The starting design is a nanobody that sits against a bacterial nuclear transport factor 2 family protein, with CDR3 reaching between the target's helices and strands and CDR1 resting alongside. All structures and binding effects described here are computed predictions, not experimental results.

Target sequence: MPTVDNLIEKQLMAIERKLWTNDPVLYKNNLLKGALLVFGETGVITRDFAVDAIKTENAENRKWAEVEFGAIHCVKLTEDVALLTYTVSSRWNYESTAVTALASSAYVKHGPDWKLAFHQQTPIPVHQKNNS

Starting design: QVQLVESGGGLVQAGGSLRLSCAASGSISSFYIMGWYRQAPGKQRELVAAISNDGSTNYADSVKGRFTISRDNAKNTVYLQMNSLKPGDTAVYYCNLTKFLGGRVESYWGQGTQVTVSS

This is the structural model for those sequences.
Amino acid sequence: MPTVDNLIEKQLMAIERKLWTNDPVLYKNNLLKGALLVFGETGVITRDFAVDAIKTENAENRKWAEVEFGAIHCVKLTEDVALLTYTVSSRWNYESTAVTALASSAYVKHGPDWKLAFHQQTPIPVHQKNNS
Amino acid sequence: QVQLVESGGGLVQAGGSLRLSCAASGSISSFYIMGWYRQAPGKQRELVAAISNDGSTNYADSVKGRFTISRDNAKNTVYLQMNSLKPGDTAVYYCNLTKFLGGRVESYWGQGTQVTVSS
């Protein structure tokens, strides 16, 4: 394994946890202006689009019932660039079953702060066909 | 509560053109992305093209230069102009509307329209 900086991993995961609260202020403050979010359904979403979408959608009575993180890996590529990967299981208050995804994030140091530059999710299917 | 209705599919010879339409109705928020997906029998559904509220577009490599996505905000309608059609474009085409909810996306799907490209 490459050297894992436990301090950096904790710092970046703390930022991911803030982003997963769906607070538009935390989103705007922790993403680079040019940050890109990637989903298979939409392609590339910009930071400003995501912030405005969150503001609009927070007007719904929707809350997380569950957000669980696992399989956290962090690699520091340079003094100012790091990659973070994790699994996330999330469930809205109106859902009976959680949804799981692999997440990949790239962070860059902007002054004293780490900011998200790139985020992509790969869904993990909840239902697998049985082999007979 | 979003309802999506596709139209414009059909049978066409290779090299021909079709224009798909998808009309969205119901409760539509301000920030969403509409797109087209396709699924051939026995294959997984794949992205063809997507267009955001601000007109930004994304295309699958297999259709770049041949397909053009556009939207008419006054009609809540998205279009897919398909030119230079190939037999490999044969599939059921689905309209999709996707909202970003922070951490997750939420998708709404149309019933699909068949496109068949003959040799």

Numbering runs sequentially along each chain and follows no antibody scheme. Binder F100 lies in a hydrophobic pocket lined by target Y27, L37, F39, I45, A50, A53 and I54, and the backbone just after it hydrogen bonds to target N22 and Q121. All swaps are in the binder. Each mutant is compared with the template, the best design up to that point.

Mutant 1 swaps F to Q at position 31, G to M at 102 and V to Y at 105. In the template, F31 touches target F49, D52 and A53, the G102 backbone bonds to target N22, and V105 rests on target F39 and E41. The combination is computed to be strongly unfavorable. No reliable pose emerges; larger side chains may crowd CDR3, but no single swap can be blamed.

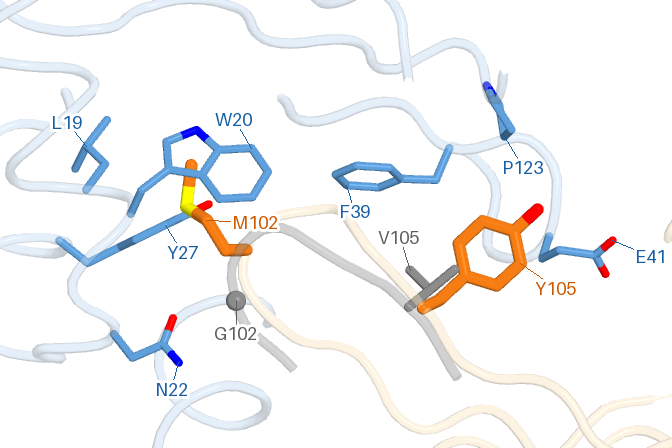
G to M at 102 and V to Y at 105 near target N22, F39 and E41, with old side chains gray, new ones orange and target residues blue. In every panel, a dashed line is a polar contact in that particular model; the text follows the consensus of the predictions, so the two can differ.

Mutant 2 swaps S to R at position 52, N to Y at 53, G to M at 103 and R to T at 104. S52 grazes target F49, N53 has no steady partner, and the G103 backbone bonds to target Q121. R104 touches target W64 and V99 and forms a salt bridge with E95. This set is computed to be favorable and becomes the template. R52 brushes target T42, Y53 meets target F49, and M103 lies against target L19, W20, Y27 and H119. T104 touches target W20 and W64 and hydrogen bonds to W92. Together, the added contacts with aromatic residues may outweigh the lost salt bridge.

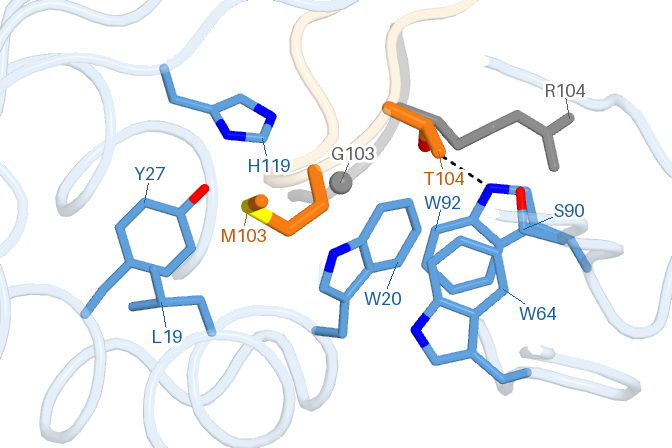
G to M at 103 and R to T at 104, with target L19, W20, Y27, W64 and W92.

Mutant 3 swaps F to V at position 31, where the ring contacts target F49, D52, A53 and T56. The effect is computed to be neutral, so the template stays. V31 only skims target F49, while binder S30 and Y32 reach target E57 and V44, respectively, perhaps making up for the missing ring.

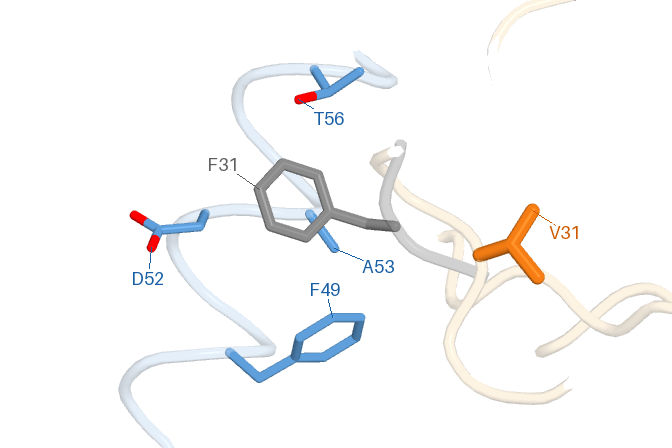
F to V at 31, beside target F49, D52, A53 and T56.

Mutant 4 swaps Y to A at position 32, which has no lasting target contact. Computed to be favorable, this swap is carried forward. A32 hardly reaches target E57, but binder R52 gains a hydrogen bond to the backbone of target V44, and binder E106 moves away from the like charge of target E95. The benefit seems indirect, possibly because the loops settle differently without the bulky ring.

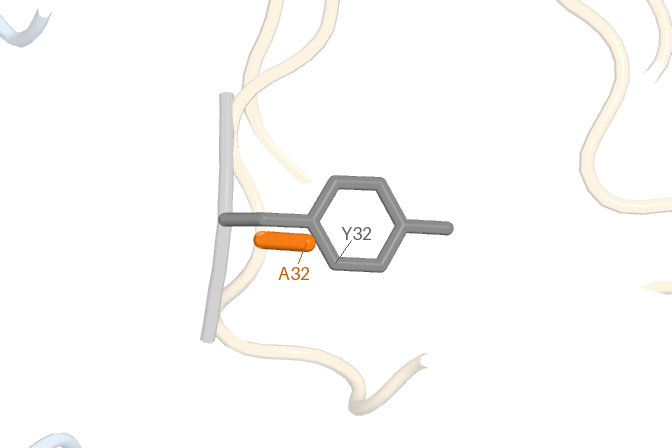
Y to A at 32, with no target residue near enough to draw.

Mutant 5 swaps E to T at position 106, where the glutamate forms a salt bridge with target R62 and a hydrogen bond with target Y94. The change is computed to be unfavorable and is dropped. T106 finds no steady partner, probably because a short, uncharged side chain cannot replace the carboxylate.

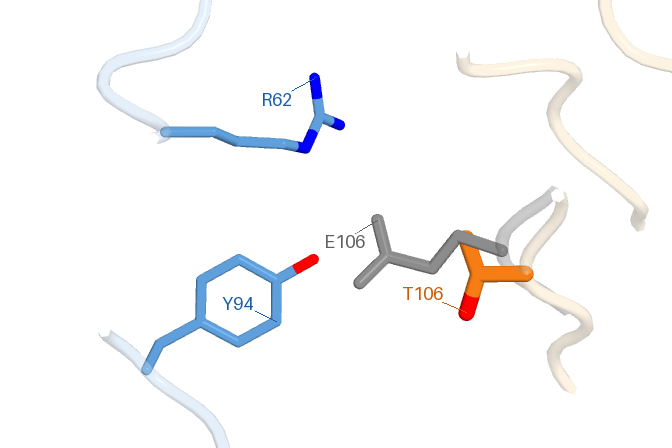
E to T at 106, with target R62 and Y94.

Mutant 6 swaps F to S at position 31, F to V at 100 and E to S at 106. F31 lies along the target helix bearing A53, F100 fills the hydrophobic pocket, and E106 pairs with target R62 and Y94. The result is computed to be unfavorable. S31 keeps only target A53, and S106 just grazes target Y94. V100 no longer reaches target L37, F39 or I54. An underfilled pocket and the lost salt bridge may both contribute.

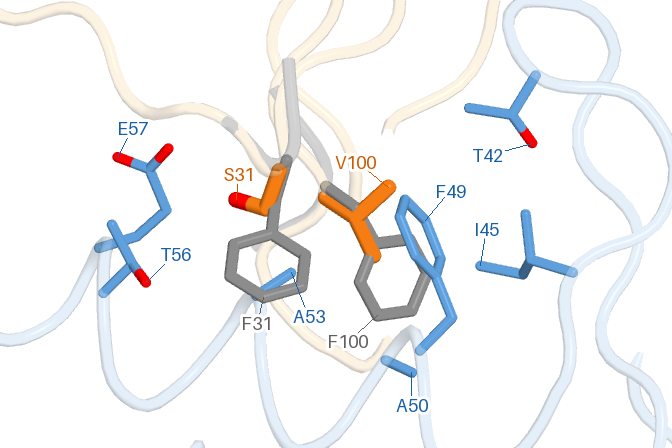
F to V at 100 and F to S at 31, with target I45, F49, A50 and A53.

Mutant 7 swaps K to A at position 99, where lysine leans on target E57. This single swap is computed to be strongly unfavorable. A99 retains only a glancing contact with that glutamate, a small difference that does not explain so large an effect.

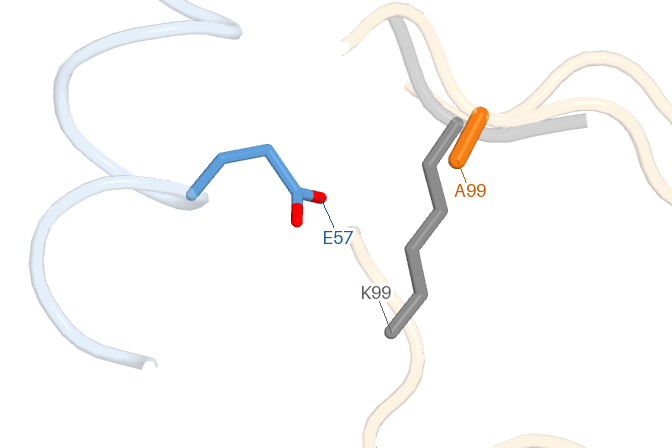
K to A at 99, next to target E57.

Mutant 8 swaps K to G at position 99, removing the same side chain from target E57. It is computed to make little difference, and the template keeps lysine. G99 has no stable contact, while binder A32 gains target T42 and F49, and binder Y53 bonds to the backbone of target T46. Lysine thus appears dispensable; glycine may permit a backbone adjustment that alanine does not.

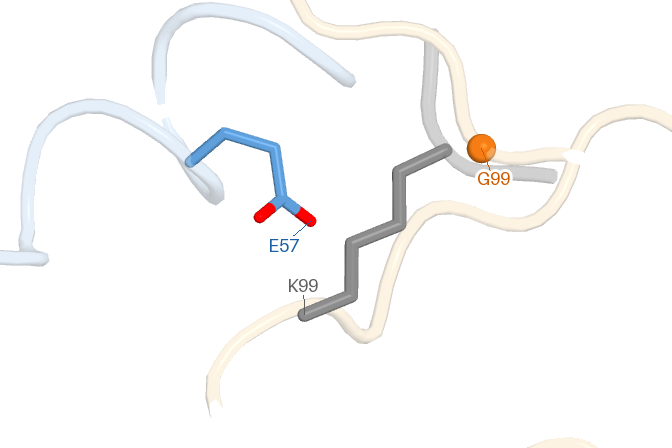
K to G at 99, next to target E57.

Mutant 9 swaps R to T at position 52, M to L at 103 and V to K at 105. R52 bonds to the backbone of target V44, M103 touches target L19, W20, Y27 and H119, and V105 rests on target F39 and E41. Together they are computed to be strongly unfavorable. T52 meets target T42, L103 keeps similar neighbors, and K105 forms a salt bridge with target E41. However, the pose shifts and binder F100 loses target A53 and I54, which may cost more than the charge pair returns.

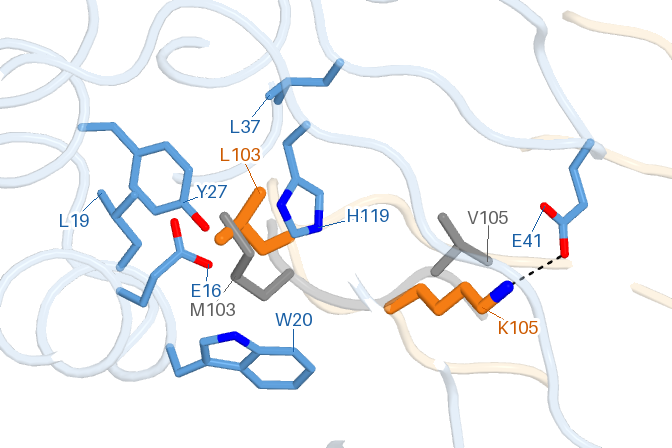
M to L at 103 and V to K at 105, with target L19, W20, Y27 and E41.

Mutant 10 swaps S to K at position 29, T to S at 104 and V to P at 105. S29 hydrogen bonds to target E57, T104 touches target W20 and W64, and V105 contacts target F39 and E41. The computed outcome is strongly unfavorable. K29 reaches target T56 and E57, S104 loses target W20, and P105 trades target E41 for T42. The missing threonine methyl or the rigid proline backbone could spoil the fit of CDR3.

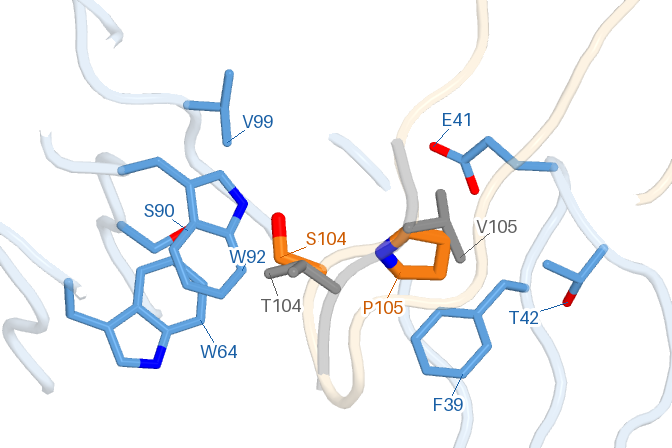
T to S at 104 and V to P at 105, with target F39, E41, T42 and W64.

Mutant 11 swaps K to N at position 99, M to H at 103 and V to Y at 105. The old residues touch, respectively, target E57, the patch around target W20, and target F39 and E41. This mutant is also computed to be strongly unfavorable. N99 skims target E57 and R62, H103 hydrogen bonds to target E16 and Y27, and Y105 keeps valine's partners. Binder F100 loses target I54, and binder L101 its backbone bond to target N22, suggesting that the loop is displaced.

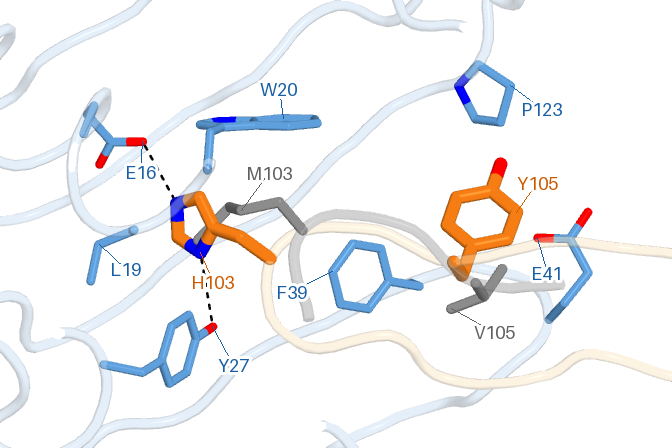
M to H at 103 and V to Y at 105, with target E16, Y27, F39 and E41.

Mutant 12 swaps S to A at position 30, F to V at 31 and M to S at 103. S30 has no steady contact, F31 touches target F49, D52, A53 and T56, and M103 lies against target L19, W20, Y27 and H119. The trio is computed to be favorable and gives the new template. A30 settles on target A53 and E57, while V31 grazes target F49. S103 stays against target W20 and hydrogen bonds to target N22 and the L19 backbone. Since valine at 31 was neutral alone in an earlier template, the gain plausibly comes from A30, S103 or both.

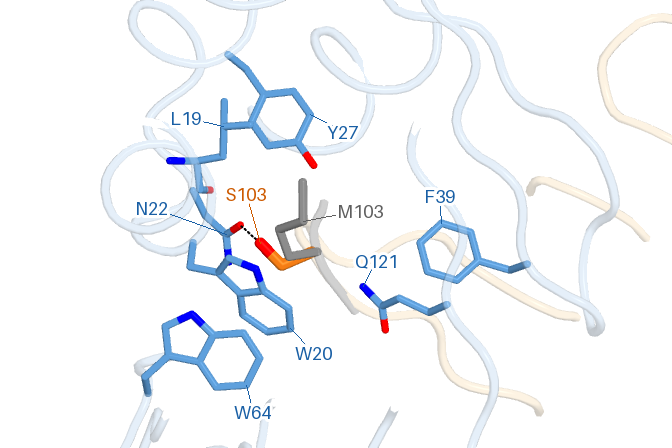
M to S at 103, with target L19, W20, N22 and Q121.

Mutant 13 swaps V to F at position 31, M to L at 34 and S to M at 103. V31 grazes target F49, M34 has no steady target contact, and S103 bonds to target L19, N22 and Q121. These swaps are computed to be unfavorable. F31 and L34 gain no contacts, and M103 recovers its hydrophobic neighbors but lacks the bonds to target L19 and N22. This supports, without isolating, a preference for serine here.

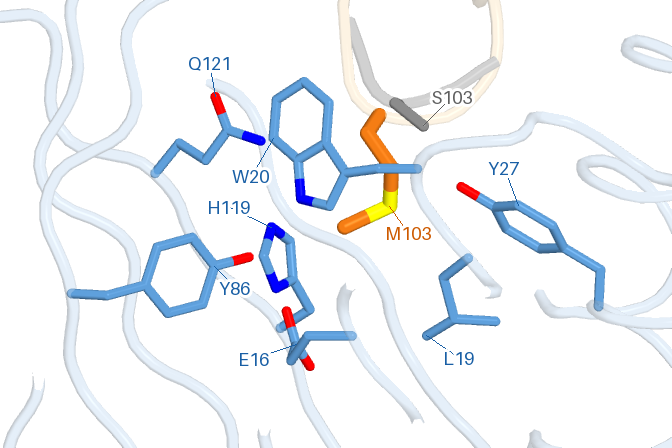
S to M at 103, with target L19, W20, Y27 and H119.

Mutant 14 swaps V to T at position 31, F to I at 100 and T to Y at 104. V31 brushes target F49, F100 occupies the pocket, and T104 touches target W20 and W64 and bonds to W92. The set is computed to be strongly unfavorable. With no dependable pose, the cause is uncertain, though isoleucine may fit the pocket poorly and tyrosine may crowd the tryptophans.

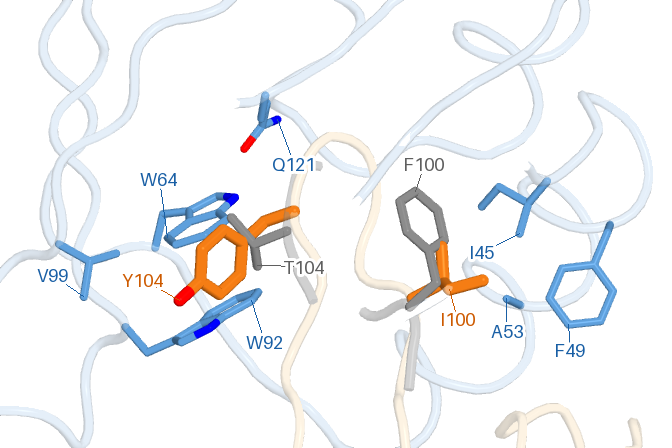
F to I at 100 and T to Y at 104, with target I45, A53, W64 and W92.

Mutant 15 swaps I to V at position 33, Y to L at 53 and T to S at 98. I33 touches target T42, Y53 covers target I45 and F49 and bonds to the T46 backbone, and T98 meets target E41 and T42. The effect is computed to be unfavorable. V33 keeps its contact, L53 retains only target F49, and S98 bonds to the backbone of target E41 but loses T42. The smaller side chains probably cover this surface less completely.

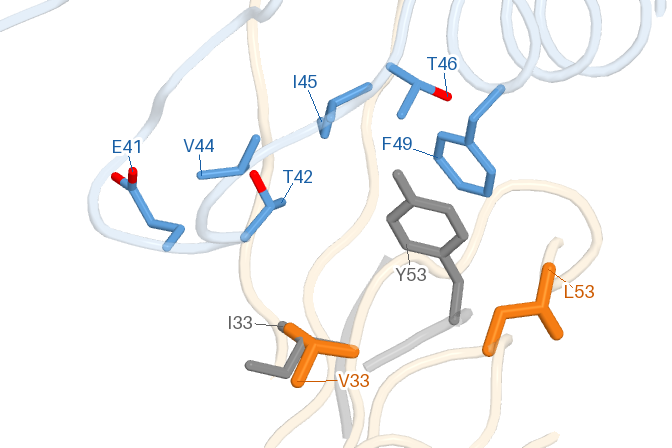
Y to L at 53 and I to V at 33, with target T42, I45, T46 and F49.

The best design overall is mutant 12, computed to be far more favorable than the start and modelled with a confident interface. It carries A30, V31, A32, R52, Y53, S103 and T104 as its changes.

Final design: QVQLVESGGGLVQAGGSLRLSCAASGSISAVAIMGWYRQAPGKQRELVAAIRYDGSTNYADSVKGRFTISRDNAKNTVYLQMNSLKPGDTAVYYCNLTKFLGSTVESYWGQGTQVTVSS

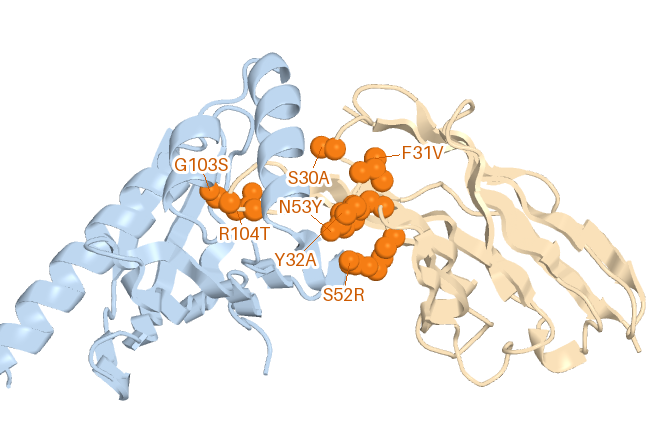
The final complex, with the target pale blue, the binder pale orange and side chains that differ from the start as orange spheres.

The predictions favor an interface carried by CDR3, although most evidence comes from combined swaps. They prefer phenylalanine at 100 for the hydrophobic pocket, a small hydroxyl at 103 near target L19 and N22, threonine at 104 among the tryptophans, compact valine at 105, and glutamate at 106 toward target Y94. Around this core, they favor alanines at 30 and 32, with arginine at 52 and tyrosine at 53 bonding to the backbone of the target strand from T42 to T46. Position 31 needs no aromatic ring. The swaps to avoid are alanine at 99 and a short neutral residue at 106 and, less certainly, aliphatic replacements at 100, bulk at 102 or 104, and tyrosine, lysine or proline at 105.